The target is the T9SS type A sorting domain-containing protein from Chryseobacterium scophthalmum.

Target sequence: MILYNNPNNGNFSLKGNILEKETCTIKLYDMTGKFIHSQTLEKNKSQNIYLKEKLIRGTYMVQVNDSKNNNLANIKMIVKN

Starting antibody Fv, with VH and VL each numbered sequentially: VH: EVKLVESEGGLVQPGSSMKFSCTASGFTLSDYGMAWVRQVPGKGLEWVANIDEPGGSTDYLDSLKSRFIISRDNAKNILYLQMSSLKSEDTATYYCARKKGFGGFNYWGQGTTLTVSS VL: DIVMTQSQKFMSTSVGDRVSVTCKASQNINSYVAWYQQKPGQSPKALIYSASYRASGVPDRFTGSGSGTDFTLTINNVQSEDLAYFCQQYFSKKYTFGGGTKLEIK

Here is the predicted structure of the unmutated complex.
């Protein structure tokens, strides 16, 4: 599971084989554990995430869950500009 | 000064229903996933249920999911646990807990005791 | 279900000692482990998350280590009020706790 670009401006993409096979979800948190965003990912090779609100610079955590809500990945994301 | 305060516990008979509430203060409830965890006297901790930030996704201990319902009212900063068909094995202290993102529980209520006895 | 095993239910120690509390997972859970302290008549208090990161306000005499299946909470300079410690996994959506380790202070 790869998140790109990293660093980014709050817009990013995910790529992984499981994303082609089943519906997954992402949850975005700041480093204090505050929930920012949740999104369902359709069965595709890559998924683009565009946030309505601009993220401040910093470090975030992206949680990816499978269709049974098991944790597949936790990815550190760095936001610049 | 994060605070979680569970509603008063009680003594009930088997087969009864009961609803706990947990009032949150010092933070915005909708920013955090929440859970209920229980502790049987003299035994360890047992996770009961969790609920995500908007309330759209819930998970339960398998043995409880037919009888227990977790819910939240984010406008009122209140978390709920509705319990039905109570059994003696449900006797425990119930804690309201706040999740640190997808991680562990960084704040706990003081606990409220349910006793199910004939 | 992921079983979290704390093989020592009780440990005898003295004020000022260094004690290691262990926790073993039934499968690889990466570093998705938290540690809690519980005093009699009180609710649990978070000590460590992500196996090694201290929670806010926790003294540095508490340190966590390990990854995969074997995890350790190290307590330096044991105090008279250090009582019970629980590990918890959050790798699975079905959270599970270890059975706990109680320190007996002499």
């Amino acid at each position: 599971m790869i998140l790109y670009n990293n660093p980014n401006n709050g817009n990013f993409s995910l790529k992984g084989n499981i994303l082609e096979k089943e519906t997954c979800t992402i949850k975005l948190y700041d480093m204090t554990g505050k929930f920012i965003h949740s999104q369902t990912l359709e069965k595709n090779k890559s998924q683009n995430i565009y946030l309505k609100e601009k993220l401040i610079r910093g470090t975030y955590m992206v949680q990816v869950n499978d269709s049974k809500n098991n944790n597949l990945a936790n990815i550190k994301m760095i936001v610049k500009n | 000064e994060v605070k979680l305060v569970e509603s008063e516990g009680g003594l009930v008979q088997p087969g009864s229903s009961m609803k706990f509430s947990c009032t949150a203060s010092g933070f915005t409830l909708s920013d955090y996933g929440m859970a209920w965890v229980r502790q049987v006297p003299g035994k360890g901790l047992e996770w009961v249920a969790n609920i995500d930030e908007p309330g759209g996704s819930t998970d339960y201990l398998d043995s409880l999911k037919s009888r227990f319902i977790i819910s939240r009212d984010n406008a009122k900063n209140i978390l709920y646990l509705q319990m039905s068909s109570l059994k003696s094995e449900d006797t425990a202290t119930y804690y309201c807990a706040r999740k640190k993102g997808f991680g562990g529980f960084n704040y706990w209520g003081q606990g409220t005791t349910l006793t199910v006895s004939s | 279900d992921i079983v979290m095993t704390q093989s020592q239910k009780f440990m005898s120690t003295s004020v000022g000692d260094r004690v290691s509390v262990t926790c073993k997972a039934s499968q690889n859970i990466n570093s998705y482990v938290a540690w809690y302290q519980q005093k009699p008549g009180q609710s649990p208090k978070a000590l460590i998350y992500s196996a090694s990161y201290r929670a806010s306000g926790v003294p540095d005499r508490f340190t966590g280590s390990g990854s995969g299946t074997d995890f350790t909470l190290t307590i330096n300079n044991v105090q008279s009020e250090d009582l019970a410690y629980f590990c918890q996994q959050y790798f699975s959506k079905k959270y599970t706790f270890g059975g706990g380790t109680k320190l007996e202070i002499k």

All structures and binding changes described here are computational predictions, not experimental observations.

The first design combined VH Asp31Arg and VH Tyr32Phe, with no predicted consequence for complex formation. The starting antibody could not be placed reliably on the target, so there were no earlier contacts to compare. In the variant, both CDR-H1 residues lay along a target loop. VH Arg31 rested against target Lys34 and hydrogen-bonded to the backbone of Phe35, including a main-chain to main-chain bond, while VH Phe32 covered target Gly33 and Lys34. These contacts brought no overall advantage, and the starting antibody remained the running best.

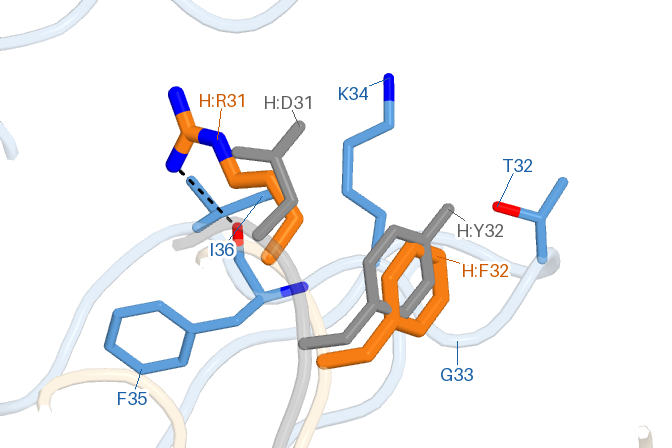
VH Asp31Arg and VH Tyr32Phe beside target residues Thr32 to Ile36, with old side chains in gray, new ones in orange and the target in blue. Only one of the repeated predictions is pictured each time, with dashes for its possible hydrogen bonds; the text counts only contacts that most of the models share.

The VH Gly101Lys change, in CDR-H3, hurt predicted binding. Neither the parent nor the variant had a well-defined binding mode, so no contact could account for the result. Replacing glycine with a long, charged side chain adds bulk and restricts the backbone, either of which might have disturbed the loop. The substitution was dropped.

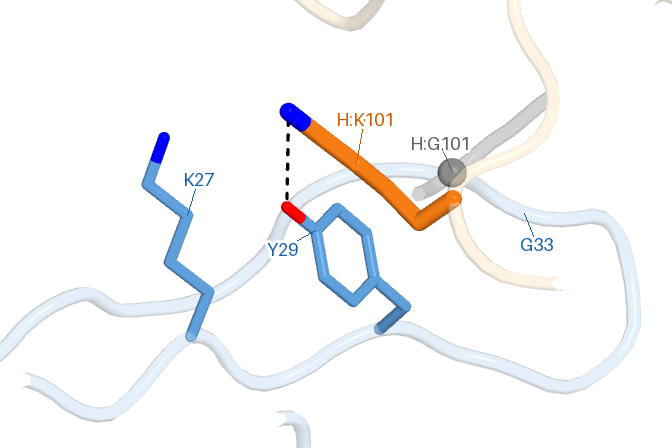
VH Gly101Lys with target Lys27, Tyr29 and Gly33.

Applied to the starting antibody, VH Asp31Tyr and VH Glu53Arg were together predicted to be detrimental. The pair removed an acidic residue from each of CDR-H1 and CDR-H2, putting an aromatic ring in one and a positive charge in the other. The placement on the target stayed uncertain, and the loss could not be assigned to either substitution. Neither was kept.

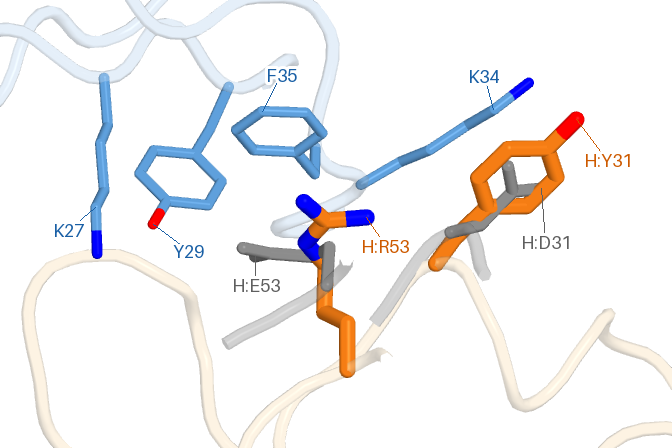
VH Asp31Tyr and VH Glu53Arg with target Lys27, Tyr29, Lys34 and Phe35.

For VH Asp31Ser with VH Phe102Leu, the computed consequence for complex formation was a loss. Serine removed a charge from CDR-H1, and leucine replaced a CDR-H3 ring with a smaller aliphatic group. With no trustworthy model of the complex on either side, the contacts offered no explanation, and the running best was unchanged.

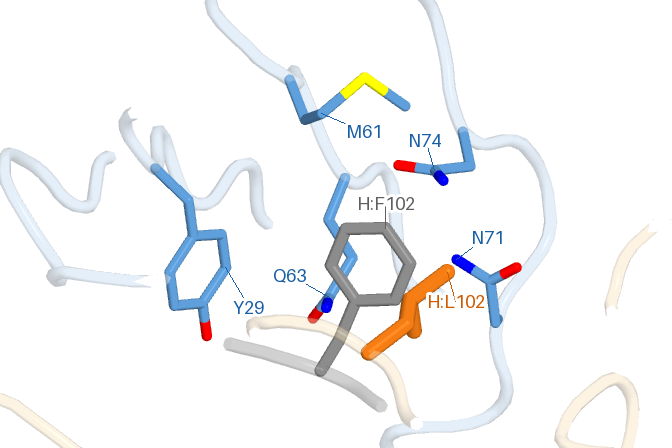
VH Phe102Leu with target Tyr29, Met61, Gln63, Asn71 and Asn74.

The VL Tyr53Trp change helped predicted binding. Where the parent had lacked a settled orientation, this design had one, with the CDR-L2 tryptophan lying against target Met31 and Lys76. An indole offers a broader face than a phenol to a methionine and to the aliphatic stem of a lysine, and that extra surface may have helped to seat the antibody. This design became the running best.

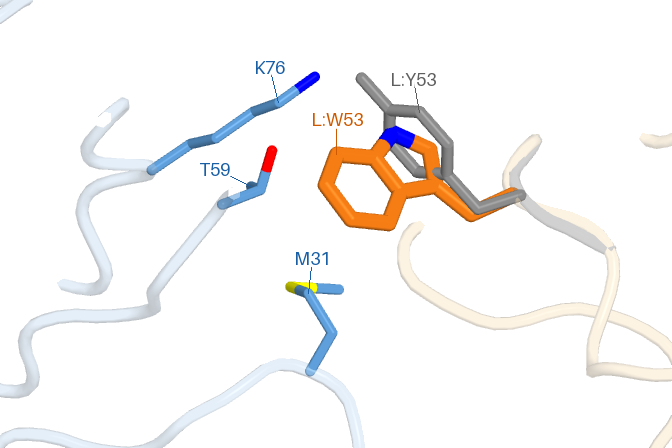
VL Tyr53Trp with target Met31, Thr59 and Lys76, the previous binder superimposed on the new pose.

On that background, VH Glu53Arg and VL Tyr90Gly were predicted to be detrimental to binding. VH Glu53 had formed a salt bridge with target Lys27, hydrogen-bonded to Tyr29 and leaned against Phe35, whereas VL Tyr90, in CDR-L3, had only grazed target Asn71. After the substitutions, the complex could no longer be modelled with confidence. An arginine facing a lysine would turn attraction into repulsion, and both designs containing VH Arg53 had fared worse. However, it was never tested alone, and cutting a tyrosine back to glycine could also have loosened CDR-L3. Both substitutions were discarded.

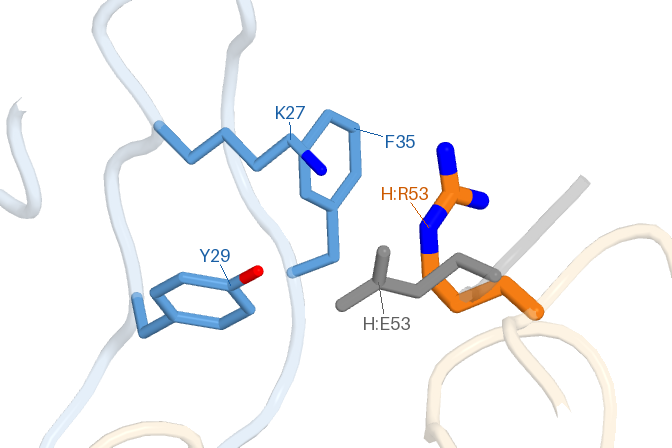
VH Glu53Arg with target Lys27, Tyr29 and Phe35.

VH Phe102Ile made no appreciable difference to predicted complex formation. The phenylalanine had lain across Met61, Gln63 and Asn74 on the target's strands, and isoleucine kept the latter two contacts while losing the methionine. This suggested that neither the ring nor its reach to Met61 contributed much. The running best retained phenylalanine.

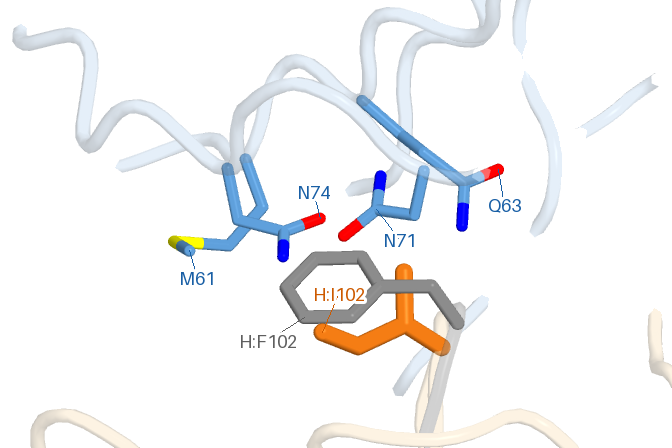
VH Phe102Ile with target Met61, Gln63, Asn71 and Asn74.

The VH Lys100Leu and VL Tyr32Asn changes together helped predicted binding by a large margin. In CDR-H3, the lysine had hydrogen-bonded to the backbone of target Met31, and leucine exchanged that bond for nonpolar contact with Met61. In CDR-L1, the tyrosine had rested on target Asn74 and bonded to its backbone. The shorter asparagine instead settled against target Asn71, hydrogen-bonding to its backbone and to the side chains of both Asn71 and Asn74.

The surrounding interface adjusted too. VH Tyr32 gained contact with target Thr32, VL Asn30 bonded to the backbone of target Leu72, and VL Trp53 gave up target Met31 while picking up Asn74. Both substitutions made chemical sense, with a hydrocarbon meeting a methionine and an amide meeting other amides, but their contributions could not be separated. Both were carried forward in the new running best.

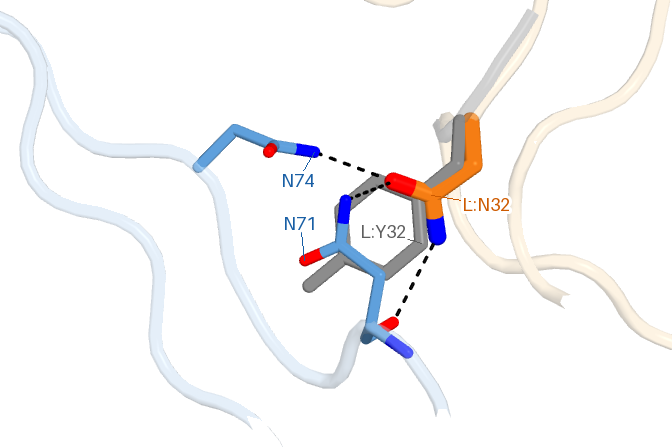
VL Tyr32Asn with target Asn71 and Asn74, the previous binder superimposed on the new pose.

Applied to this binder, the reversion VL Trp53Tyr was predicted to be neutral. Tryptophan had spanned target Met61, Asn74, Ile75 and Lys76, while tyrosine merely brushed Lys76. Elsewhere, the VH Gly101 backbone gained a hydrogen bond to target Gln63 and VH Phe102 reached target Met31, although VH Tyr32 lost its packing against target Thr32. The new contacts may have compensated, or the indole may have mattered less once the rest of the interface had improved. Tryptophan stayed in the running best.

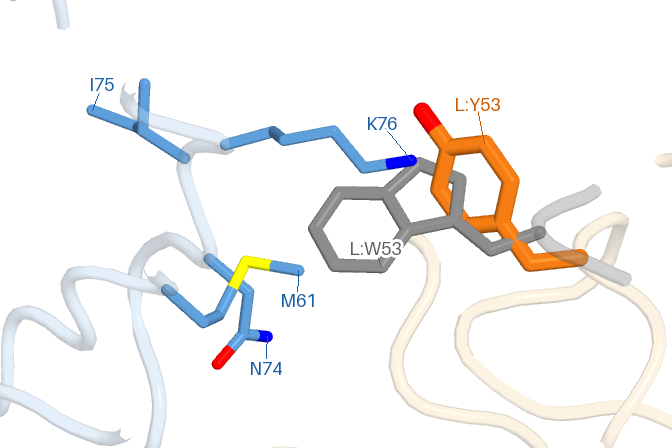
VL Trp53Tyr with target Met61, Asn74, Ile75 and Lys76.

Pairing VH Leu100Thr with VL Trp53Gln gave a predicted loss in complex formation. Threonine lost the leucine's contact with target Met61 and made only glancing contact with Gly33. Glutamine replaced the broad footprint of the indole with a hydrogen bond to target Lys76, and VL Lys93 gained one to target Asn65. These polar additions apparently did not make up for withdrawing both hydrophobic side chains from Met61. Since tyrosine had been tolerated at VL 53 with very little contact, the loss of the leucine was a plausible cause, though this design did not isolate it. The pair was not kept.

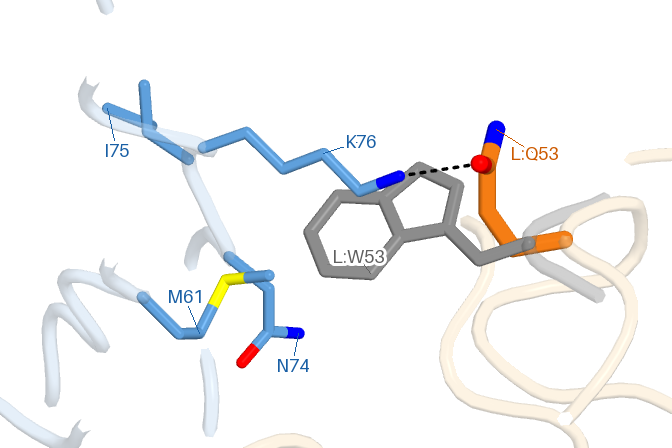
VL Trp53Gln with target Met61, Asn74, Ile75 and Lys76.

The VL Asn32Phe change hurt predicted binding severely. The ring spread over target Asn71, Leu72, Ala73 and Asn74, but could make none of the asparagine's hydrogen bonds. VL Asn30 also lost its bond to the target Leu72 backbone, and VL Trp53 lost contact with target Asn74. Touching more residues was evidently no replacement for satisfying the polar groups here. As a single substitution, this gave direct support for an amide at VL 32 and was consistent with the earlier gain when tyrosine was removed. Asparagine was retained.

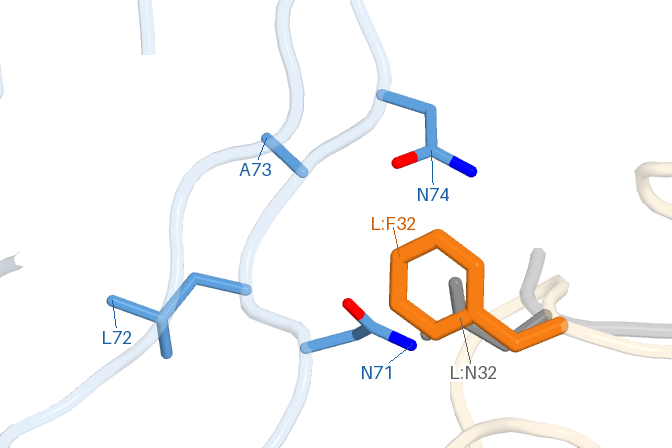
VL Asn32Phe with target Asn71, Leu72, Ala73 and Asn74.

Applied to the same running best, VH Tyr32Ile and VL Asn30Gln were predicted to be strongly detrimental. VH Tyr32 had hydrogen-bonded to target Thr32 and lain along Thr32, Gly33 and Lys34. Isoleucine kept the contacts with Gly33 and Lys34 but lost Thr32 altogether. At VL 30, the longer glutamine failed to preserve the bond to the target Leu72 backbone and only skimmed Asn71 and Leu72. Each chain thus lost a polar attachment, and either loss could have contributed. Neither substitution was carried forward.

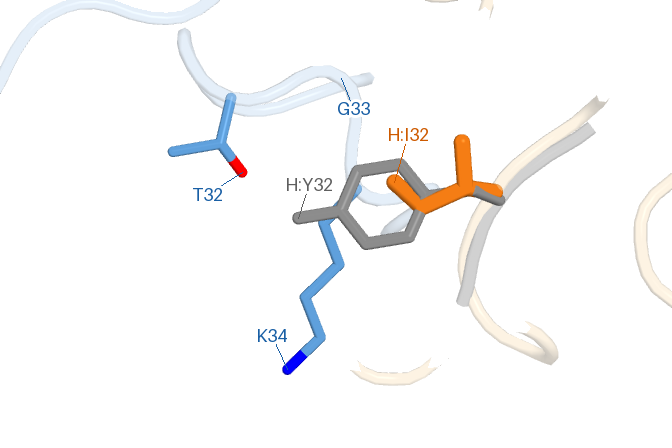
VH Tyr32Ile with target Thr32, Gly33 and Lys34.

For VH Arg98Tyr with VH Phe102Leu, the computed consequence was a large loss in complex formation. The arginine, at the base of CDR-H3, had hydrogen-bonded to the backbone of target Thr32. Tyrosine scarcely reached that residue, and VH Tyr32 stopped packing against it as well. VH Leu102 preserved the phenylalanine's contact with target Gln63 and added a main-chain hydrogen bond to it. The contacts therefore pointed toward the weakened hold on Thr32, although leucine had now appeared in two unfavorable pairs and could not be cleared. The running best stood.

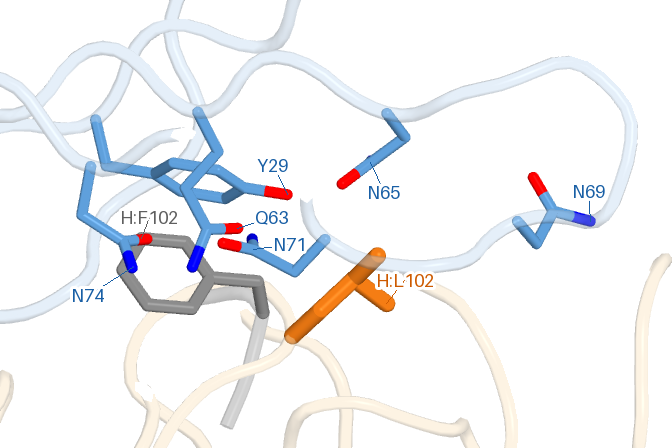
VH Phe102Leu with target Tyr29, Gln63, Asn65, Asn69, Asn71 and Asn74.

The VH Phe102Gln and VL Tyr90Thr changes helped predicted binding. Phenylalanine had simply rested against target Gln63. Glutamine bonded to that residue through its own main chain and made further hydrogen bonds to target Asn65 and the backbone of Asn69. VL Thr90 remained peripheral, keeping the tyrosine's faint contact with target Asn71 but not that with Asn74, while VL Asn30 gained a bond to the target Asn71 backbone. An amide seemed well suited to this polar surface, where isoleucine had offered no advantage over phenylalanine, but the threonine may also have helped by letting the VL loops adjust. Both entered the running best.

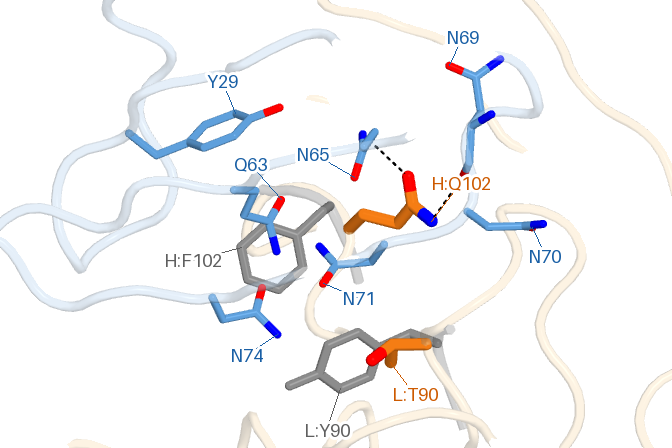
VH Phe102Gln and VL Tyr90Thr with target Tyr29, Gln63, Asn65, Asn69, Asn70, Asn71 and Asn74.

Applied to that design, VL Asn32Gln was predicted to be neutral for binding. Glutamine still lay against target Asn71 and hydrogen-bonded to its backbone and to Asn74. The bond to the Asn71 side chain disappeared, as did the one from VL Asn30 to the target Asn71 backbone. Set beside the phenylalanine result, this suggested that the amide mattered more than its exact reach. The running best kept asparagine.

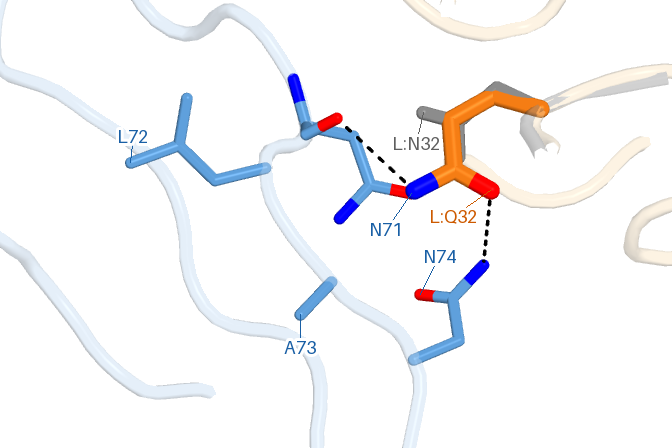
VL Asn32Gln with target Asn71, Leu72, Ala73 and Asn74.

The best design overall carried VH Lys100Leu, VH Phe102Gln, VL Tyr32Asn, VL Tyr53Trp and VL Tyr90Thr. It was predicted to bind far better than the starting antibody, with a confidently modelled interface.

Final sequence: VH: EVKLVESEGGLVQPGSSMKFSCTASGFTLSDYGMAWVRQVPGKGLEWVANIDEPGGSTDYLDSLKSRFIISRDNAKNILYLQMSSLKSEDTATYYCARKLGQGGFNYWGQGTTLTVSS VL: DIVMTQSQKFMSTSVGDRVSVTCKASQNINSNVAWYQQKPGQSPKALIYSASWRASGVPDRFTGSGSGTDFTLTINNVQSEDLAYFCQQTFSKKYTFGGGTKLEIK

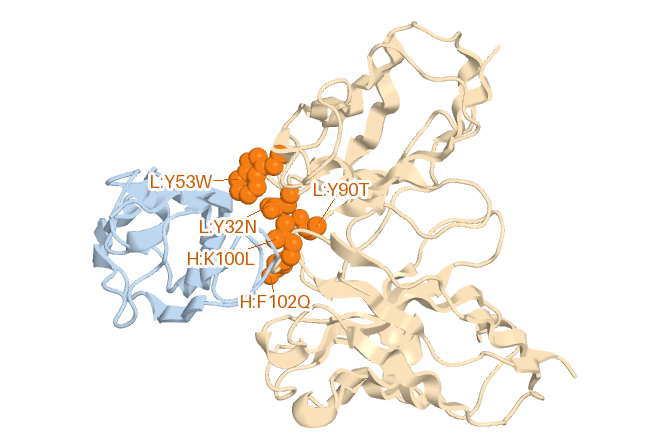
The final complex, with the target in pale blue, the binder in pale orange and the side chains that differ from the start as orange spheres.

Taken together, the predictions favored polar partners for the target's asparagine-rich loop and adjoining strands. The clearest preference was for an amide at VL 32, either asparagine or glutamine, bonding to target Asn71 and Asn74. Asparagine at VL 30 and glutamine at VH 102 extended this network, the latter reaching target Gln63, Asn65 and Asn69. VL Phe91 lay against target Asn70 and Asn71, and VL Lys93 against target Asn69, though neither was varied.

Around target Met31 and Met61, the predictions favored nonpolar cover from leucine at VH 100, supported by an aromatic residue at VL 53, where tryptophan helped early and tyrosine later did about as well. On the loop from target Thr32 to Phe35, they favored keeping the hydrogen bonds that VH Tyr32 and VH Arg98 made to Thr32. VH Asn106 also bonded to that residue's backbone, while VH Asp31 and VH Glu53 engaged target Phe35.

The predictions argued most directly against phenylalanine at VL 32 and, in the starting antibody, lysine at VH 101. On the less certain evidence of paired substitutions, they also disfavored arginine at VH 53 near target Lys27, making VH 100 and VL 53 polar together, and giving up hydrogen bonds to target Thr32.